The target was Immunity protein 22 from Chryseobacterium: MKEKVYSIDNYWDMTVIEGMADFKDNPCYFVNIFSENQNDWTDEYLLTLLPEDILILGKEVWKYWLYWLATSKETKIPHPHDYADQRKNKSFENLLSVDQNPEEYIKAEHNYQNQIVFNDYLQSNSPTMKAKGLFSGKIDGTETFVEWLDEVPLL

The starting design was an 86-residue minibinder: MARSRSELSPRKQAFLKALFILLQRRGGPTRRPKEEDVEAIIELFREYFRDSGEDIEEAEEEIRRLARLSISNVSLIKAMVWYLAR

Computed backbone of the complex, before any changes:
């Protein structure tokens, strides 16, 4: 009954916000539902099925985030949001003209492109399922599992 | 993906919950932030922080920037958590 989690992010109170996991052996993206009646997070999630190539991109985005968190002070690469803002105003070639580590900027650019593709998929594909998610294991997603309960198809 | 949220005041926490409700009503967590939603977010921010010592004009500018860069409403919420936790 426990399914593999590929990536996970949490709210400030450790409530699971979003991530990627299996749903009945099929990869999905999941995102938390907030209850207006309770004025609080729920244990319910909207699920969007992911094709394998989209899952791969999402895993690469997650791996880059972990890499950036571990190395950003040393490499001085901007937060991914700031990188995206700079890319809006400057070409990749112009960013490389700065006296910085160009290899790290190549990695940031690759991640930026992966995020665009992943996010465009989510914009074009609505959730198809709602389910209660019970998460266990490591909170960083490395050995994390979810049990999906009370599944409700969405139209 | 922000993990530094442990420094959030009760006012900031209340704002973030209200923000989630706002965005959930306006198309849900996976929808791209719309320009009309950005104005509602800014007004919500003013409501929660008008007398808090926050630089309201700077925050409005940052909210517009983060909304333009965010690919979904949940991504915008996460960016706001990061901003509020600095």
């Amino acid at each position: 009954m426990k399914e593999k989690v590929y990536s996970i992010d949490n709210y400030w109170d450790m409530t699971v916000i979003e991530g990627m996991a299996d749903f009945k052996d099929n990869p999905c993206y999941f995102v938390n539902i907030f209850s207006e009646n309770q004025n609080d997070w729920t244990d319910e999630y909207l699920l969007t099925l992911l094709p394998e190539d989209i899952l791969i991109l999402g895993k690469e985005v997650w791996k880059y985030w972990l890499y950036w968190l571990a190395t950003s002070k040393e490499t001085k690469i901007p937060h991914p949001h700031d990188y995206a803002d700079q890319r809006k105003n400057k070409s990749f070639e112009n960013l490389l003209s700065v006296d910085q580590n160009p290899e790290e900027y190549i990695k940031a650019e690759h991640n930026y492109q992966n995020q665009i593709v992943f996010n465009d998929y989510l914009q074009s594909n609505s959730p198809t399922m709602k389910a209660k998610g019970l998460f266990s294991g490591k909170i960083d997603g490395t050995e994390t599992f979810v049990e999906w309960l009370d599944e409700v198809p969405l139209l | 993906m922000a993990r530094s949220r442990s420094e959030l005041s009760p006012r900031k926490q209340a704002f973030l919950k209200a923000l989630f409700i706002l965005l959930q009503r306006r198309g849900g967590p996976t929808r791209r932030p719309k320009e009309e939603d950005v104005e509602a977010i800014i007004e919500l921010f003013r409501e929660y922080f008008r007398d808090s010592g926050e630089d309201i004009e700077e925050a409005e500018e940052e909210i517009r920037r983060l909304a333009r860069l965010s690919i979904s409403n949940v991504s915008l919420i996460k960016a706001m958590v990061w901003y509020l936790a600095r």

Binder helix 1 lay across target loops bearing the aromatic residues Y11, W12, F34 and W41, and formed salt bridges with the target's E36 and D40. Binder helices 3 and 4 met a helical stretch of the target around H81, D82 and D85, while binder loops reached the target's V31, N119 and Q123. All structures and outcomes described here were computed, not measured.

Each step made substitutions in the best design so far, called the reference, and only improvements were carried forward.

## Step 1: I21K

Judged against the starting reference, I21K conferred diminished predicted binding. The isoleucine, in helix 1, had rested against target F34 and E36, and the variant could not be placed with confidence. Lysine might have paired with the glutamate, but a branched hydrocarbon probably suited the neighboring ring better.

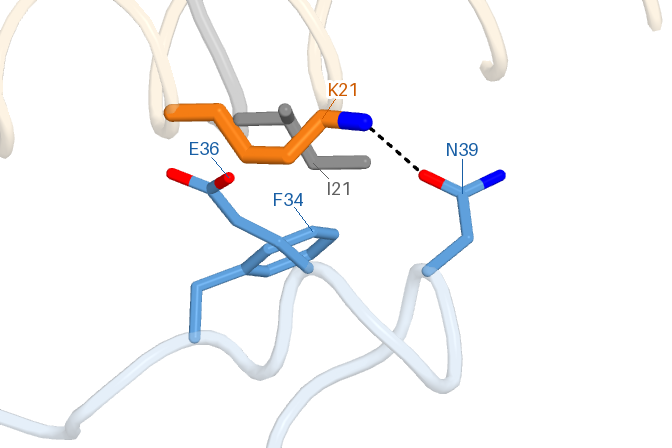
I21K beside target F34, E36 and N39, with the old side chain gray, the new one orange and target residues blue. Only one of the repeated predictions is pictured each time, with dashes for its possible hydrogen bonds; a bond that most other predictions lack is treated as absent in the text.

## Step 2: T30S

According to the prediction, the T30S variant bound worse than the reference. This loop threonine had only grazed target Y29, V31 and Q123, yet removing its methyl group left the binding mode uncertain. Such light contacts did not readily explain the loss.

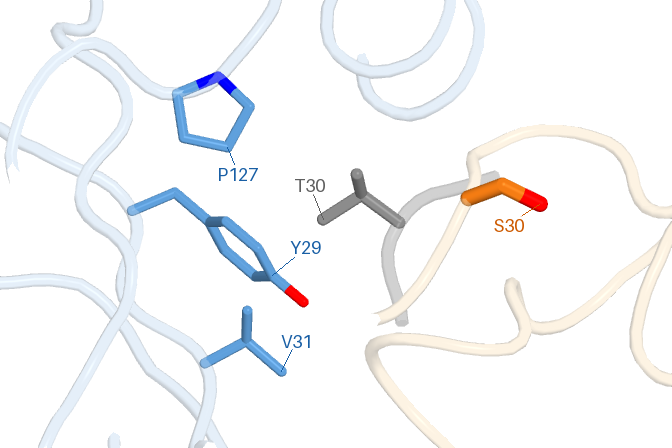
T30S, overlaid on the earlier pose, near target Y29, V31 and P127.

## Step 3: L8F

Predicted engagement of the target by the L8F variant waned. The loop leucine had leaned on target W12, and no reliable arrangement emerged with phenylalanine. Aromatic rings can stack, but the larger, stiffer side chain may not have fitted here.

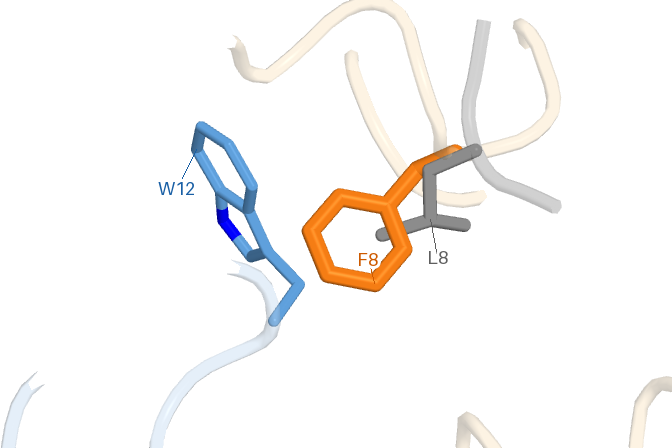
L8F, overlaid on the earlier pose, beside target W12.

## Step 4: A79Y

A79Y gave a worse predicted binder. The alanine in helix 4 had sat against target H81, whereas the variant's position was unresolved. Where a methyl group already reaches its partner, there is plausibly little room for a phenol ring.

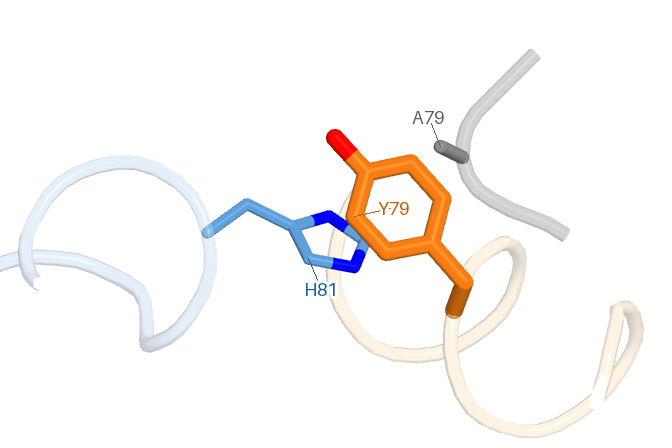
A79Y, overlaid on the earlier pose, beside target H81.

## Step 5: L16Y

The modelled grip of the L16Y variant on the target loosened. Leucine had contacted target W12 from helix 1, and tyrosine yielded no trustworthy complex. As in step 3, an aliphatic side chain seemed to fit beside this tryptophan better than a bulkier ring.

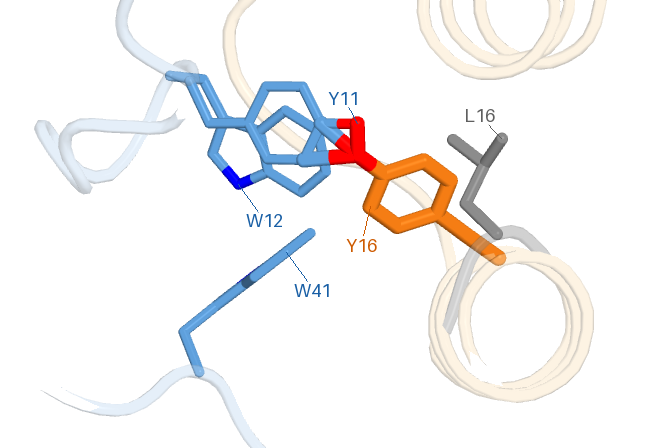
L16Y among target Y11, W12 and W41.

## Step 6: Q24I

Relative to the reference, Q24I reduced predicted binding. The glutamine in helix 1 had both lain against target F34 and hydrogen-bonded to its backbone. The variant had no dependable placement, but an isoleucine side chain cannot make that bond, a likely reason for the decline.

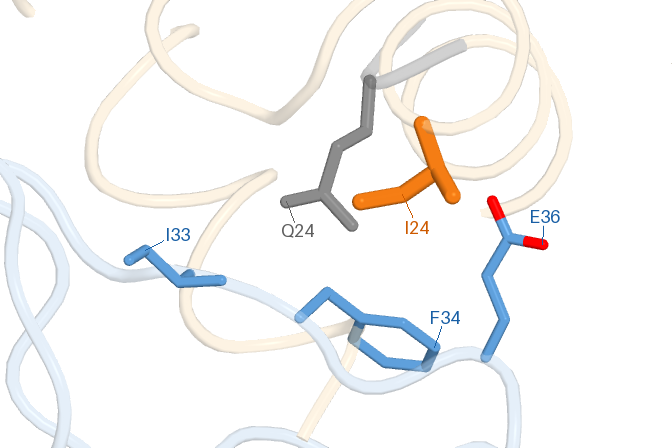
Q24I, overlaid on the earlier pose, near target I33, F34 and E36.

## Step 7: A2H and R32D

The variant with A2H and R32D was predicted to bind worse than the reference. Binder A2 had lacked a stable partner, while R32, also in a loop, had formed a salt bridge with target D120 and a backbone hydrogen bond to target Q123. The new contacts were uncertain. Repulsion between aspartates was a plausible cause, although neither substitution was tested alone.

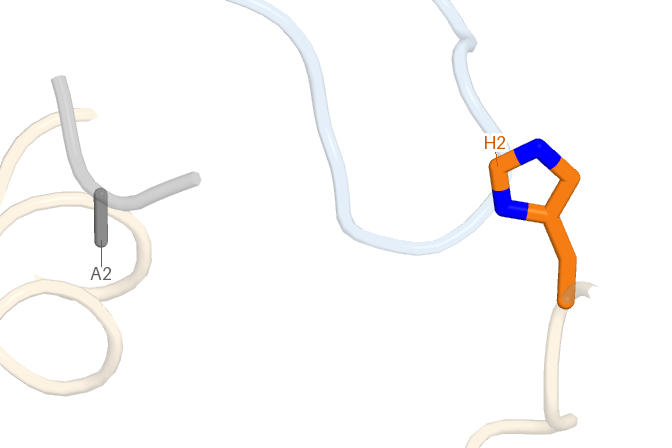
A2H, overlaid on the earlier pose, with no target residue near enough to draw.

## Step 8: S70E

Computed engagement of the target by the S70E variant intensified greatly. The loop serine had made no lasting contact; the glutamate just reached target K88, and neighboring binder L69 gained packing against target H81. Attraction between opposite charges may have helped seat this region, though so light a touch hardly explained the size of the gain. This variant became the reference.

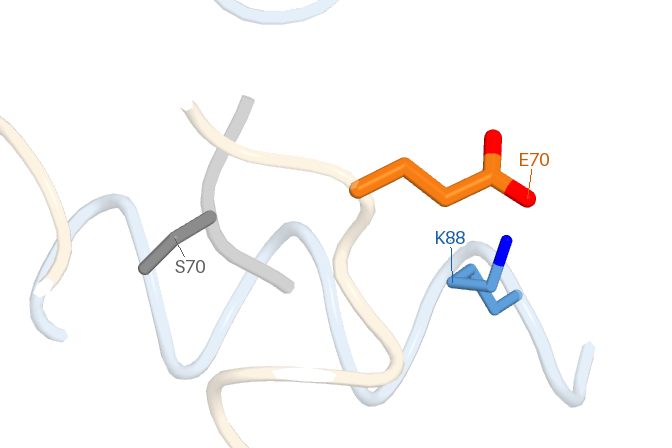
S70E near target K88, with the old binder overlaid on the new pose.

## Step 9: V74A and M80I

V74A with M80I gave a far worse predicted binder. In the reference's helix 4, V74 had packed against target E18 and hydrogen-bonded through its backbone to target Y11, while M80 had no consistent target contact. The variant could not be positioned reliably. Trimming the valine may have removed useful packing, or the β-branched isoleucine may have disturbed the helix; the pair left both possibilities open.

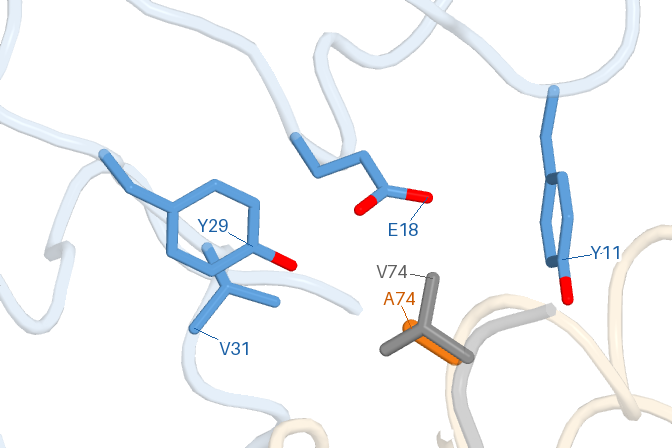
V74A near target Y11, E18, Y29 and V31.

## Step 10: F20Y

The predicted grip of the F20Y variant neither tightened nor loosened appreciably. Tyrosine preserved the packing of this helix 1 position against target F34 and W41, and added a hydrogen bond to the backbone of target N32. That bond may only have repaid the cost of stripping water from the hydroxyl. The reference kept phenylalanine.

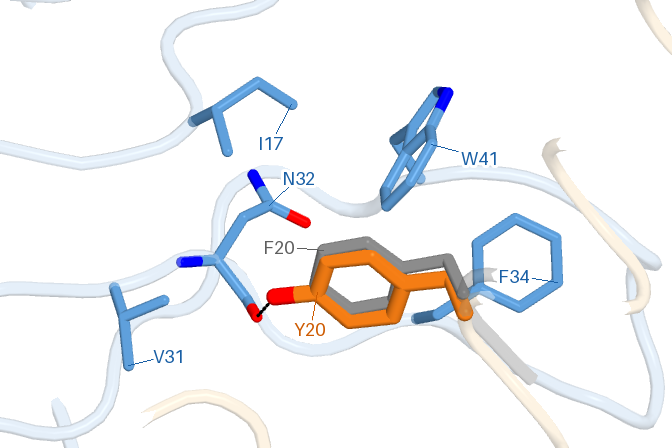
F20Y among target I17, V31, N32, F34 and W41.

## Step 11: P29L and S72T

Judged against the reference, P29L and S72T together conferred improved predicted binding. Both lay in loops: leucine kept proline's contact with target V31, and threonine settled against target N119, which serine had only brushed. Elsewhere, binder F20, K78 and V81 gained packing against target I17, W65 and W12, respectively, while K78 lost its salt bridge to target E18.

The added hydrocarbon may have encouraged a closer overall fit, but neither substitution could be credited separately. Both joined S70E in the reference.

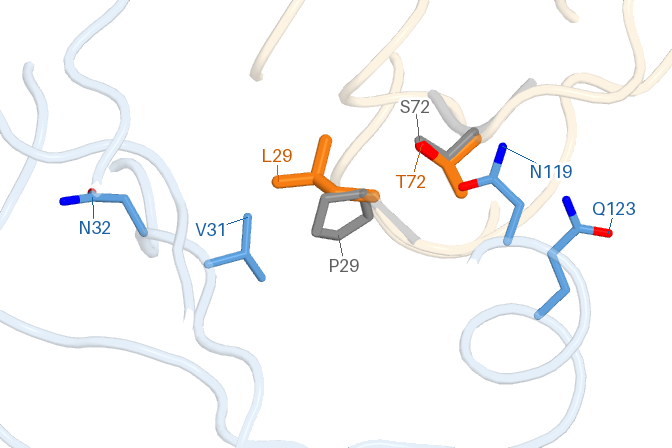
P29L and S72T with target V31, N32, N119 and Q123.

## Step 12: F20Q and T30V

According to the prediction, the variant with F20Q and T30V bound worse than the new reference. Glutamine still met target F34 and W41 but lost I17, while valine retained threonine's packing against target Y29 and L122. Binder V74 lost its hydrogen bond to target Y11, and binder K78 and W82 left target W65. In exchange, binder Q13 met target W12, and K78 regained its bridge to target E18. Losing the aromatic ring was a plausible cause, though the valine could have contributed.

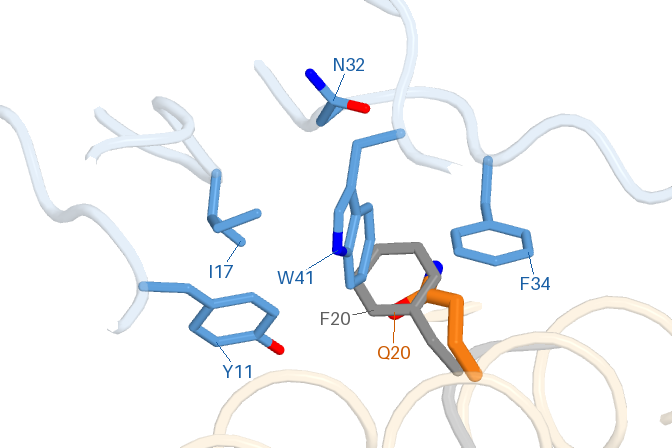
F20Q among target Y11, I17, N32, F34 and W41.

## Step 13: F20N and T30L

With F20N and T30L, predicted engagement of the target waned sharply. Binder F20 had nestled against target I17, F34 and W41, and binder T30 against target Y29 and L122; the variant gave no credible arrangement. Small, polar asparagine probably covered the first patch poorly, and leucine may have crowded the second, but their effects could not be separated.

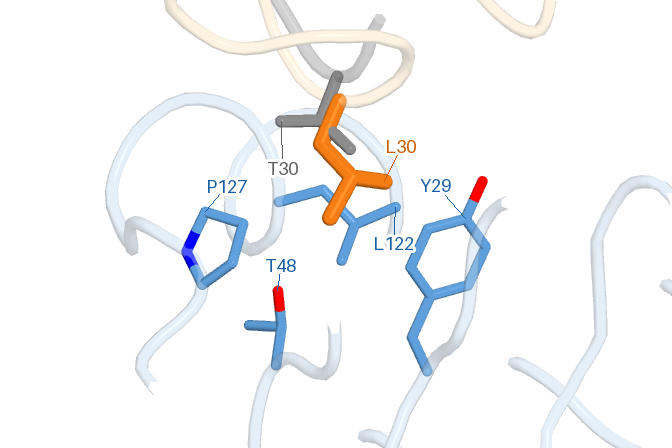
T30L, overlaid on the earlier pose, near target Y29, T48, L122 and P127.

## Step 14: F20Y and I77N

F20Y with I77N gave a far worse binder in the prediction. Binder F20 had occupied the patch formed by target I17, F34 and W41, and I77 in helix 4 had rested on target Y11. The variant's contacts were unresolved. Because F20Y alone had changed little, suspicion fell on putting polar asparagine against an aromatic surface, although step 10 had used an earlier reference.

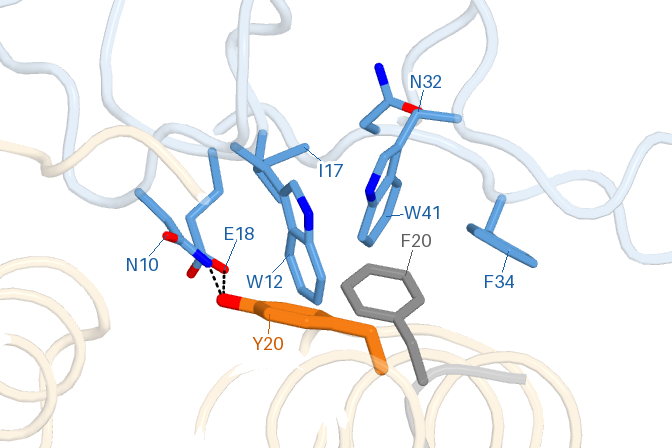
F20Y with target N10, W12, I17, E18, N32, F34 and W41.

## Step 15: R65N

The modelled grip of the R65N variant loosened. Arginine had extended from helix 3 to form salt bridges with target D82 and D85, also packing against the latter. Asparagine made no persistent contact, presumably because it lacked both the reach and the charge.

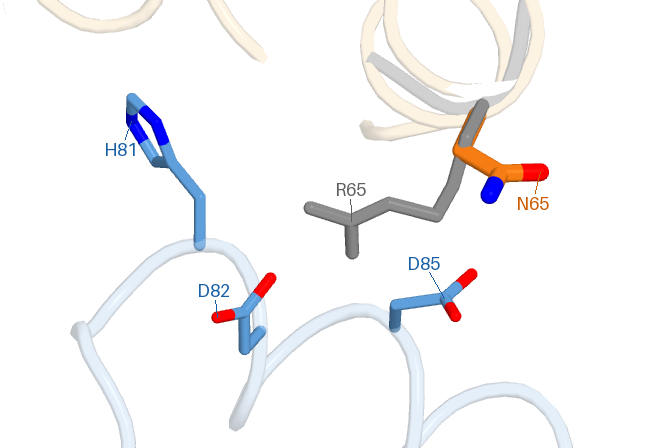
R65N near target H81, D82 and D85.

## The final design and what the target favored

The best design came from step 11 and carried P29L, S70E and S72T. It was predicted to bind far better than the start, with a confidently modelled interface in which binder E70 formed a salt bridge with target K88.

Its sequence was: MARSRSELSPRKQAFLKALFILLQRRGGLTRRPKEEDVEAIIELFREYFRDSGEDIEEAEEEIRRLARLEITNVSLIKAMVWYLAR

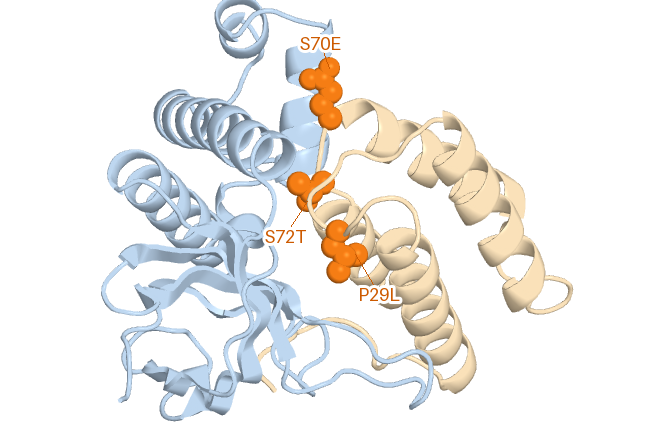
The final complex, with the target pale blue, the binder pale orange and the side chains from P29L, S70E and S72T as orange spheres.

The predictions favored well-fitted hydrophobic side chains against the target's aromatic loops. Binder position 20 suited phenylalanine or tyrosine against target F34 and W41, supported by isoleucine at 21 and a hydrogen-bonding glutamine at 24. Aliphatic binder residues L8 and V81 covered target W12, and binder V74 and I77 covered target Y11. In the binder's loops, threonine was favored at 30, as were leucine at 29 and threonine at 72 taken together.

Around this packing, the favored design matched charges: binder K17, R25 and K78 faced target D40, E36 and D9, respectively. The most direct evidence supported a long, positive side chain at binder position 65, facing target D82 and D85, and glutamate at 70, facing target K88.

The predictions argued against bulky rings at binder positions 8, 16 and 79, lysine at 21, serine at 30, and losing the polar interactions at 24 or 65. Less certainly, since these came in pairs, they also disfavored amides at 20 or 77, an acid at 32 and alanine at 74.